User: The target is liver-type fatty acid-binding protein: MSYTGKYEVETQENYDAFLKTIGIPDETIEKGRNFKLVTEVVQNGNDFTWNQIYPGHTVTNKFTIGQESEMETVSGKKFKTTVRLENGKLVVNFENYQHTTEIVDGKLVETSVAGGVTLKKTSKRLA

The starting binder is a nanobody, with both chains numbered sequentially: DVQLVESGGGLVQPGGSLRLSCAASESISKMNGLAWYRQGPGEQRELVAVITIFGDTYYADSVKGRFTISRDNAKNMVYLLMSNLRPEDTAVYYCNRYRYGPWGQGTQVTVSS

The predicted pose of the binder on its target:
Amino acid sequence: MSYTGKYEVETQENYDAFLKTIGIPDETIEKGRNFKLVTEVVQNGNDFTWNQIYPGHTVTNKFTIGQESEMETVSGKKFKTTVRLENGKLVVNFENYQHTTEIVDGKLVETSVAGGVTLKKTSKRLA
Amino acid sequence: DVQLVESGGGLVQPGGSLRLSCAASESISKMNGLAWYRQGPGEQRELVAVITIFGDTYYADSVKGRFTISRDNAKNMVYLLMSNLRPEDTAVYYCNRYRYGPWGQGTQVTVSS
């Protein structure tokens, strides 16, 4: 299955609770609640380029399945992790944070878990 | 039962620097958001700084550029480096998990000329 495509967020379950749990301030949560993030993915075999397009800047993460890569948060903080492919899902673990990504009915479905709170983000395919 | 104990407060002159420390009784790598708060005389407790599990930091406007929050998960420590201190920074400073949890005794910072 290829992840290559352009996606736009359409729903987010537990957005407020999840962001509060990881430490995001209320003002930042409010500003981002209705933002329709566009994600561009280019997959070539095990190599991924993952672009998250924000007003005025794009966060780009490049990684190869099974190899440790340096990831960057929206604020520019960097951490190292290894992205794994498990049962068609992309899986990231870092500290007490887990993120999985999969394609379900043509949509990009991302699940983030931290501190016992699960955020589910569903993005429709644009292209 | 996680305990967070503040230390490092004291009397300092305006323009000075001070580093506050917060020691946790358990691993802070399992504590997502960590924060420093402060409460001045007759004031409500206010958020000063937050640090996420990824190391992203957020600051109250009144301290931006002067204060730095950091965490050392290996040592179970949270820090607040305060620079260019002003009399209005005088307060009891508290460390806690962001948003909730019982409050400790705090550590007094007094900035006086």
């Amino acid at each position: 299955m290829s992840y290559t495509g352009k996606y736009e967020v359409e729903t987010q379950e537990n957005y407020d609770a999840f962001l509060k749990t990881i430490g995001i301030p209320d003002e930042t949560i409010e500003k981002g609640r209705n933002f329709k993030l566009v994600t561009e993915v280019v997959q070539n075999g095990n190599d991924f380029t993952w672009n998250q397009i924000y007003p005025g800047h794009t966060v780009t993460n490049k990684f190869t399945i099974g190899q440790e890569s340096e990831m960057e948060t929206v604020s520019g903080k960097k951490f190292k992790t290894t992205v794994r492919l498990e049962n068609g899902k992309l899986v990231v673990n870092f500290e007490n944070y887990q993120h999985t990504t999969e394609i379900v009915d043509g949509k990009l479905v991302e699940t983030s878990v931290a501190g016992g709170v699960t955020l589910k983000k569903t993005s429709k395919r644009l292209a | 039962d996680v305990q967070l104990v503040e230390s490092g407060g004291g009397l300092v002159q305006p323009g000075g620097s001070l580093r506050l420390s917060c020691a946790a009784s358990e691993s802070i790598s399992k504590m997502n958001g960590l924060a420093w708060y402060r409460q001045g005389p007759g004031e409500q407790r206010e958020l000063v700084a937050v640090i996420t599990i990824f190391g992203d930091t957020y600051y109250a406007d009144s301290v931006k550029g002067r204060f730095t929050i950091s965490r050392d998960n290996a040592k179970n420590m949270v820090y607040l480096l305060m620079s260019n201190l002003r009399p209005e920074d005088t307060a009891v400073y508290y460390c806690n998990r962001y948003r909730y949890g019982p409050w400790g005794q705090g550590t007094q910072v007094t900035v006086s000329s």

All structures and binding outcomes here come from computation rather than experiment.

What happens in the first trial, with binder substitutions p.Val50Ile and p.Thr52Ser?

Model: In CDR2, Val50 grazes target Gly23, while Thr52 rests against target Ile22 and Gly23. The pair brings a predicted gain and becomes the reference, the design to build on and compare against. Both new residues contact Gly23, and target Ile22 gains a backbone hydrogen bond with binder Ile53 and contact with binder Phe54. Together, the substitutions may let CDR2 settle closer.

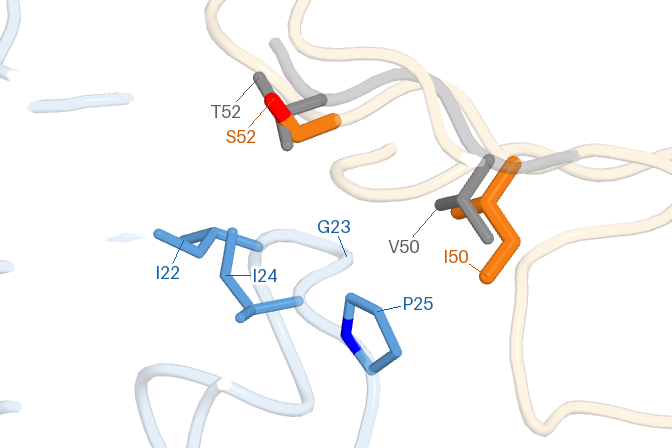
Binder p.Val50Ile and p.Thr52Ser are shown by target Ile22 to Pro25, with old side chains gray, new ones orange and target residues blue. Only one of the repeated predictions is pictured each time, with dashes for its possible hydrogen bonds; the text counts only contacts that most of the models share.

User: What about p.Gly33Tyr with p.Phe54Ile?

Model: Gly33 in CDR1 shares a backbone hydrogen bond with target Thr21, and Phe54 in CDR2 contacts target Ile22, Thr73, Phe94 and Tyr97. The variant is predicted to bind far worse, so the reference stays. No reliable binding arrangement emerges. Tyrosine may crowd the backbone contact, or isoleucine may poorly replace a ring among aromatic neighbours.

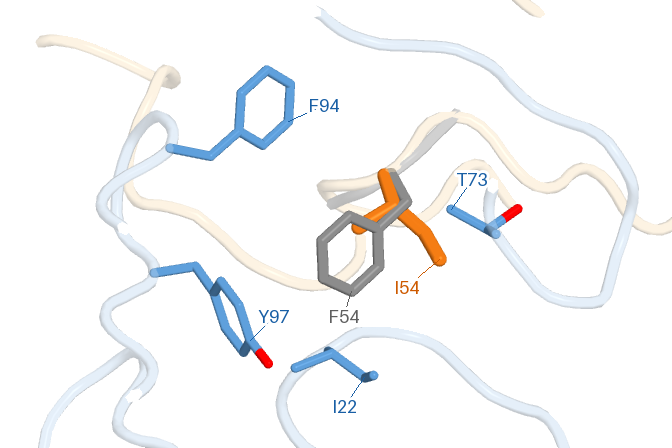
Binder p.Phe54Ile is overlaid on the reference pose, near target Ile22, Phe94 and Tyr97.

User: How do p.Tyr58Met and p.Tyr98Pro fare?

Model: Tyr58 in CDR2 lies against target Ile24 and Pro25, and Tyr98 in CDR3 against target Gly23 and Pro25. The predicted loss is large, and the binder cannot be placed with confidence. Removing both rings from this target loop could be responsible, as could proline's constraint on CDR3.

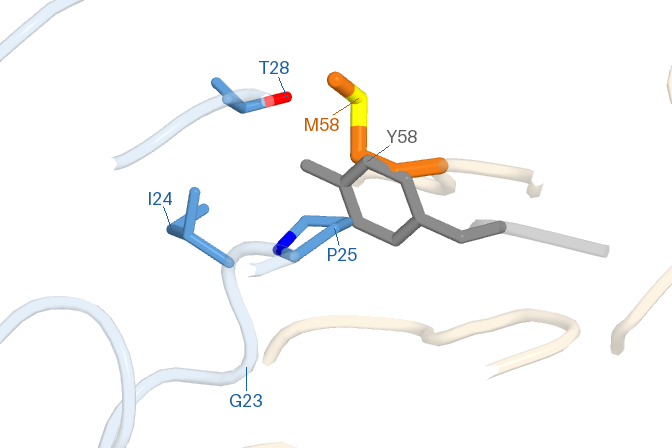
Binder p.Tyr58Met appears beside target Ile24, Pro25 and Thr28.

User: And p.Asp56Trp with p.Tyr98Gln?

Model: Asp56 in CDR2 hydrogen-bonds to target Ser75, while Tyr98 covers target Gly23 and Pro25. This pair underperforms badly in silico, leaving its contacts uncertain. Tryptophan may be too bulky for a small polar site, and glutamine lacks tyrosine's aromatic face, but their effects cannot be separated.

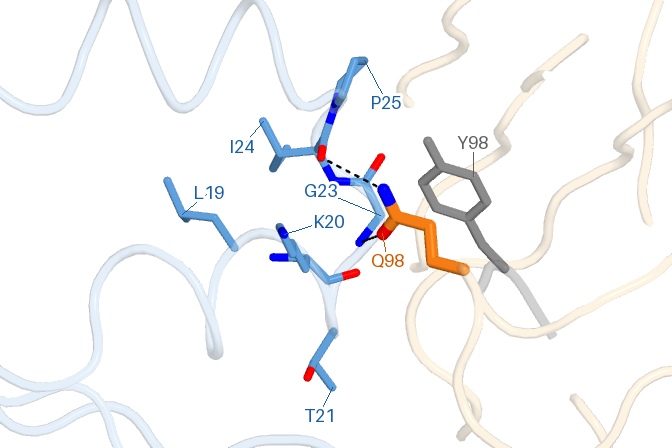
Binder p.Tyr98Gln is drawn near target Gly23, Ile24 and Pro25.

User: What comes of p.Ser29Thr and p.Tyr58Leu?

Model: Ser29 in CDR1 bonds backbone to backbone with target Asn96, and Tyr58 meets target Ile24 and Pro25. The combination is expected to reduce affinity sharply, and it yields no dependable complex. Leucine may fail to reproduce the ring's fit, though threonine's branching could also disturb CDR1.

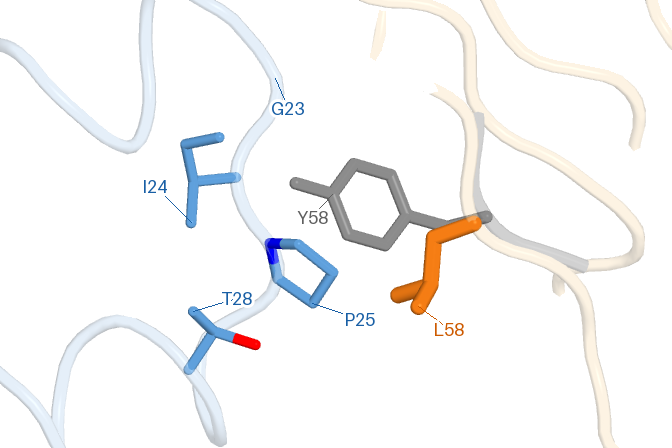
Binder p.Tyr58Leu is shown with target Ile24, Pro25 and Thr28.

User: What does the trial of p.Tyr58Pro with p.Arg99Lys show?

Model: Tyr58 leans on target Ile24 and Pro25. Arg99 in CDR3 lies along target Lys20, hydrogen-bonds to the backbones of Lys20 and Ile24, and forms a salt bridge with target Asp26. A large predicted loss follows, with no trustworthy placement. Lysine keeps the charge but lacks arginine's forked array of hydrogen-bond donors, while proline removes an aromatic surface and may distort the backbone. Either could matter.

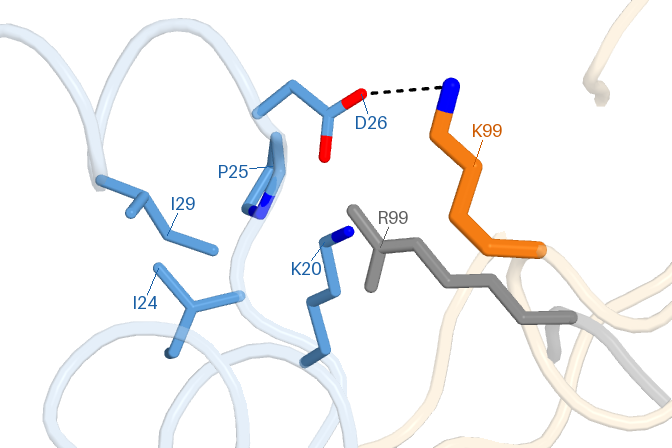
Binder p.Arg99Lys appears near target Lys20, Ile24 and Asp26.

User: What about p.Asn32Leu with p.Ile50Val?

Model: Asn32 in CDR1 touches target Thr21, and Ile50 touches target Gly23. Predicted binding is about the same, so neither substitution is kept. Leu32 reaches target Ala114 as well as Thr21, while Val50 only skims Gly23. Binder Asp56 gains a hydrogen bond to target Thr73, but binder Gly33 loses its bond to Thr21. These changes may offset one another.

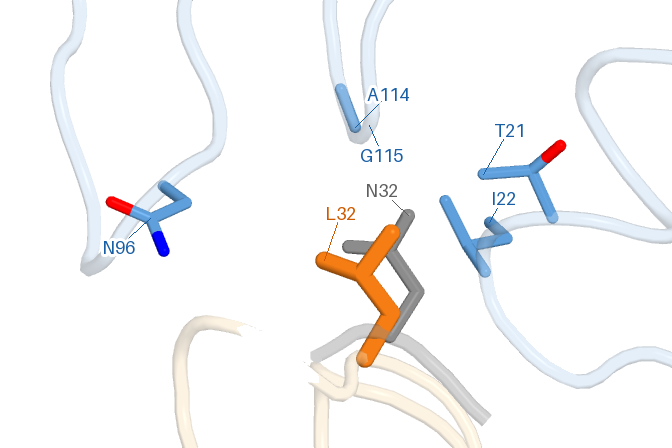
Binder p.Asn32Leu is drawn among target Thr21, Asn96 and Ala114.

User: And p.Tyr58Lys alone?

Model: Tyr58 sits against target Ile24 and Pro25. With lysine there, the nanobody is predicted to bind far worse, and no convincing complex forms. This trial isolates position 58, suggesting that these nonpolar target residues suit a broad ring much better than a flexible, charged chain.

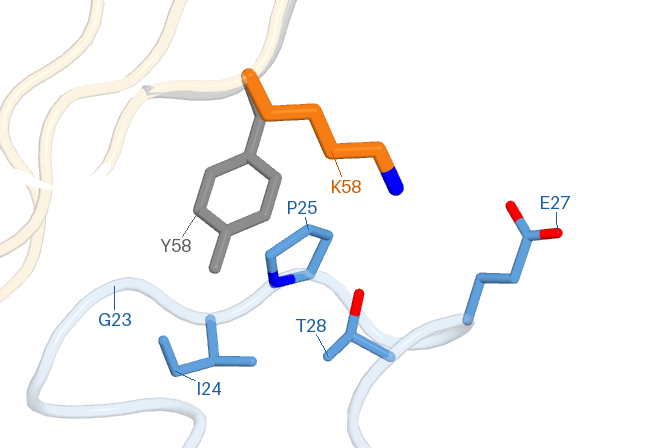
Binder p.Tyr58Lys is superimposed on the reference pose beside target Ile24, Pro25, Glu27 and Thr28.

User: What does p.Ile53Val do?

Model: Ile53 in CDR2 contacts target Ile22 and Tyr97 and shares a backbone hydrogen bond with Ile22. The variant roughly matches the reference in silico and is not adopted. Valine loses Tyr97 but preserves both interactions with Ile22, so reaching Tyr97 from here seems dispensable.

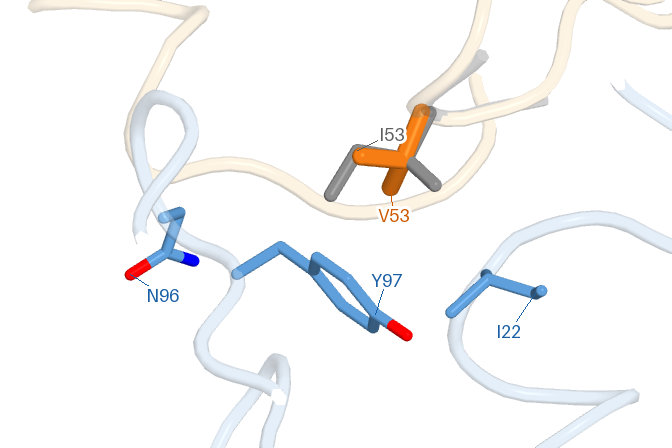
Binder p.Ile53Val is shown with target Ile22, Asn96 and Tyr97.

User: How does p.Asn32Gly fare?

Model: Asn32 rests on target Thr21. The substitution is expected to enhance affinity, and this variant becomes the reference. Gly32 only brushes target Thr21 and Ile22, and binder Lys30 loses a backbone hydrogen bond to target Asn96. The contacts do not explain the gain, although glycine might let CDR1 adopt a less strained shape.

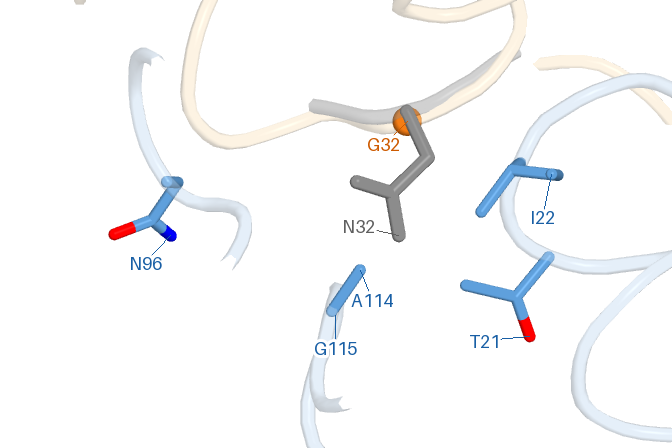
Binder p.Asn32Gly appears beside target Thr21, Ile22 and Asn96.

User: What about p.Gly33Ile?

Model: Gly33 makes a backbone hydrogen bond with target Thr21. Isoleucine causes a large predicted loss, with no reliable structure for the complex. A branched side chain probably has no room where the binder approaches the target helix so closely.

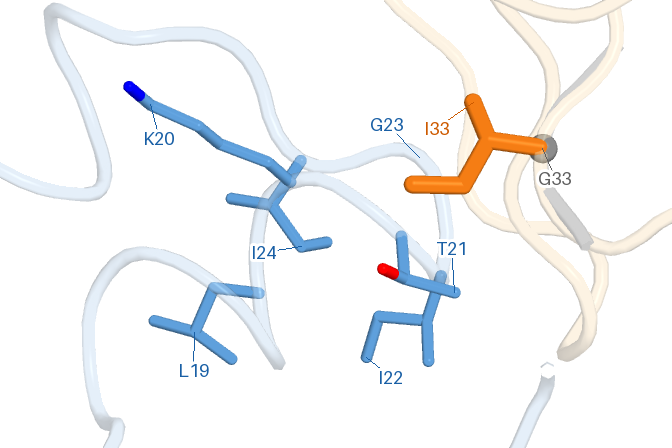
Binder p.Gly33Ile is laid onto the reference pose alongside target Leu19 to Ile24.

User: And p.Asp56Leu?

Model: Asp56 hydrogen-bonds to target Ser75. The variant underperforms heavily in silico. Leucine still touches Ser75, but its side chain cannot form that bond. Binder Ile53 also loses contact with target Tyr97, and binder Phe54 with target Phe94, suggesting that aspartate helps position the rest of CDR2.

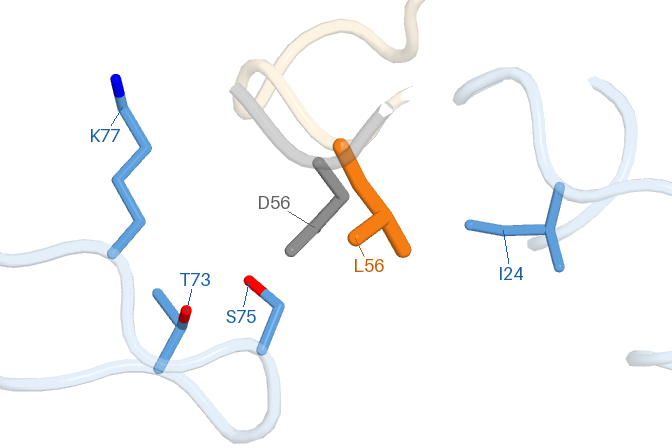
Binder p.Asp56Leu is drawn near target Thr73, Ser75 and Lys77.

User: What happens with p.Ile53Ser and p.Asp56Trp?

Model: Ile53 contacts target Ile22 and Tyr97, with a backbone bond to Ile22, and Asp56 bonds to target Ser75. The pair is predicted to bind far worse, and its position on the target is unresolved. Both trials containing Trp56 fare poorly, consistent with a preference for a small polar residue, but serine also removes nonpolar surface and may contribute.

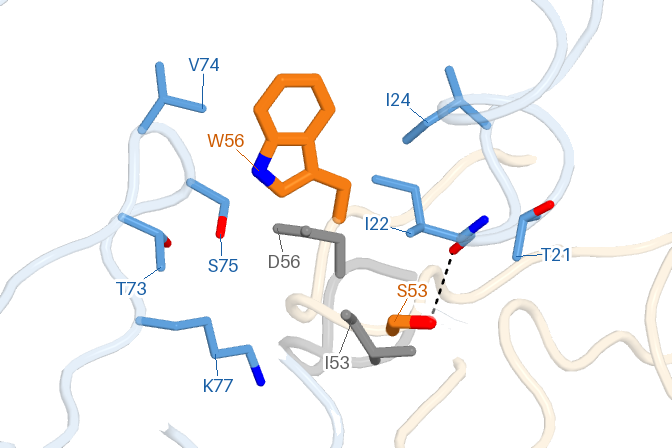
Binder p.Ile53Ser and p.Asp56Trp appear with target Ile22, Thr73, Ser75 and Lys77.

User: How about p.Gly33Ser with p.Ile53Val?

Model: Gly33 and Ile53 make backbone bonds to target Thr21 and Ile22, respectively, and the Ile53 side chain touches target Ile22 and Tyr97. The pair is expected to reduce affinity greatly, and no credible arrangement results. Since Val53 alone is roughly neutral in an earlier background, serine is the likelier cause. Even a small side chain may be too much at position 33.

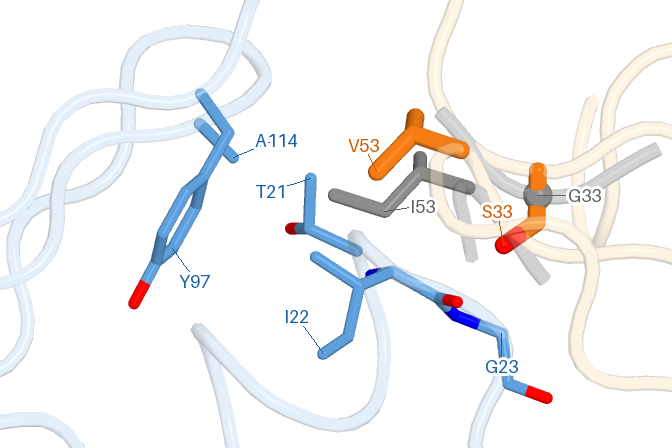
Binder p.Gly33Ser and p.Ile53Val are shown near target Thr21, Ile22 and Tyr97.

User: What does p.Lys30Arg change?

Model: Lys30 in CDR1 lies against target Asn96. Predicted affinity is essentially unchanged, and the reference stands. Arginine makes only glancing contact with Asn96, and binder Arg99 loses its bond to the backbone of target Lys20. Position 30 appears to tolerate either long, positive side chain.

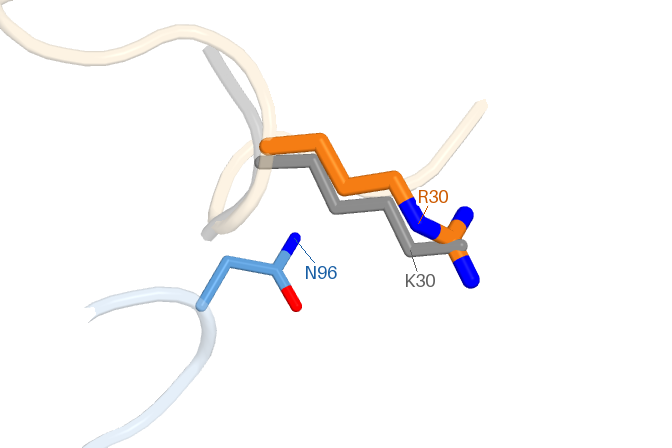
Binder p.Lys30Arg is drawn beside target Asn96.

User: And p.Ile53Met with p.Tyr98Phe?

Model: Ile53 touches target Ile22 and Tyr97 and bonds to the Ile22 backbone, while Tyr98 meets target Gly23 and Pro25. The pair outperforms the reference in silico and replaces it. Met53 keeps both Ile22 interactions but not Tyr97, and Phe98 retains the ring's contacts, suggesting that the hydroxyl is unnecessary.

Binder Ser29 gains hydrogen bonds to target Asn96, and binder Phe54 gains a backbone bond to target Lys77. In exchange, binder Gly33 loses its bond to target Thr21, and binder Ile50 and Phe54 lose contact with target Gly23 and Phe94, respectively. A shift in seating may underlie the gain, but neither substitution can be credited alone.

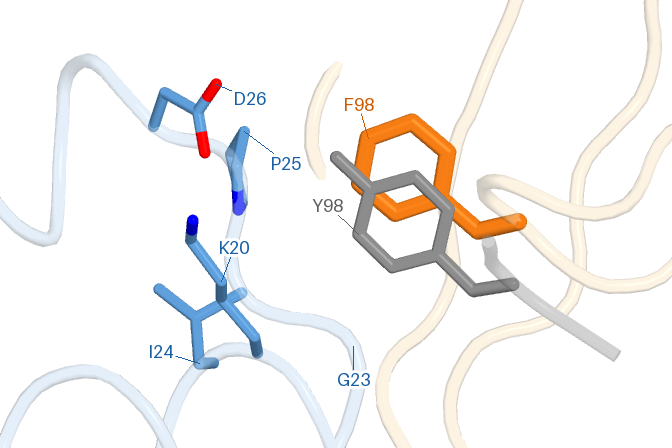
Binder p.Tyr98Phe appears beside target Gly23, Ile24 and Pro25.

User: Which design is best overall?

Model: The current reference, carrying p.Asn32Gly, p.Val50Ile, p.Thr52Ser, p.Ile53Met and p.Tyr98Phe, is predicted to bind far better than the start, with moderate confidence in its modelled interface.

Its sequence is: DVQLVESGGGLVQPGGSLRLSCAASESISKMGGLAWYRQGPGEQRELVAIISMFGDTYYADSVKGRFTISRDNAKNMVYLLMSNLRPEDTAVYYCNRFRYGPWGQGTQVTVSS

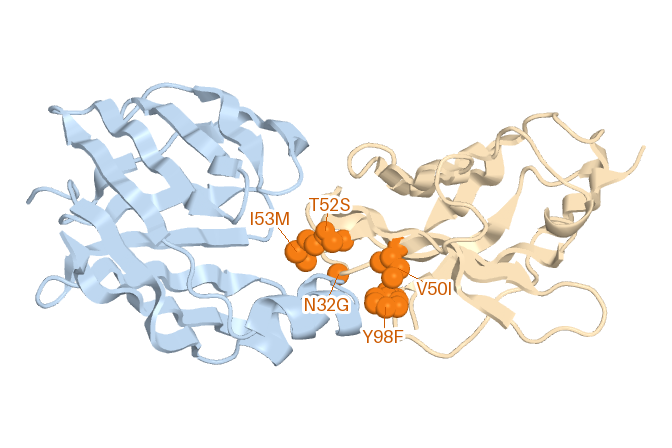
The whole final complex shows the target in pale blue and the binder in pale orange, with side chains that differ from the start as orange spheres.

User: What does this target want from a binder?

Model: The predictions favor a close fit around target Lys20 to Thr28. Aromatic rings at binder positions 58 and 98 flank target Pro25, joined by binder Ile50, while binder Arg99 links the target backbone and Asp26. Binder position 53 bonds through its backbone to target Ile22 and accommodates nonpolar isoleucine, valine or methionine, with binder Phe54 spanning target Ile22 and Tyr97.

Modelled hydrogen bonds extend the interface, from binder Asp56 to target Ser75, binder Ser29 to target Asn96, and binder framework Asn73 to target Glu95. Glycine is favored at binder positions 32 and 33, as is serine at 52 when paired with Ile50.

The clearest predicted liabilities in the binder are bulk at 33, leucine in place of polar Asp56, and lysine in place of aromatic Tyr58. The predictions also lean toward keeping Phe54, Arg99 and an aromatic ring at 98, though that evidence comes only from paired substitutions.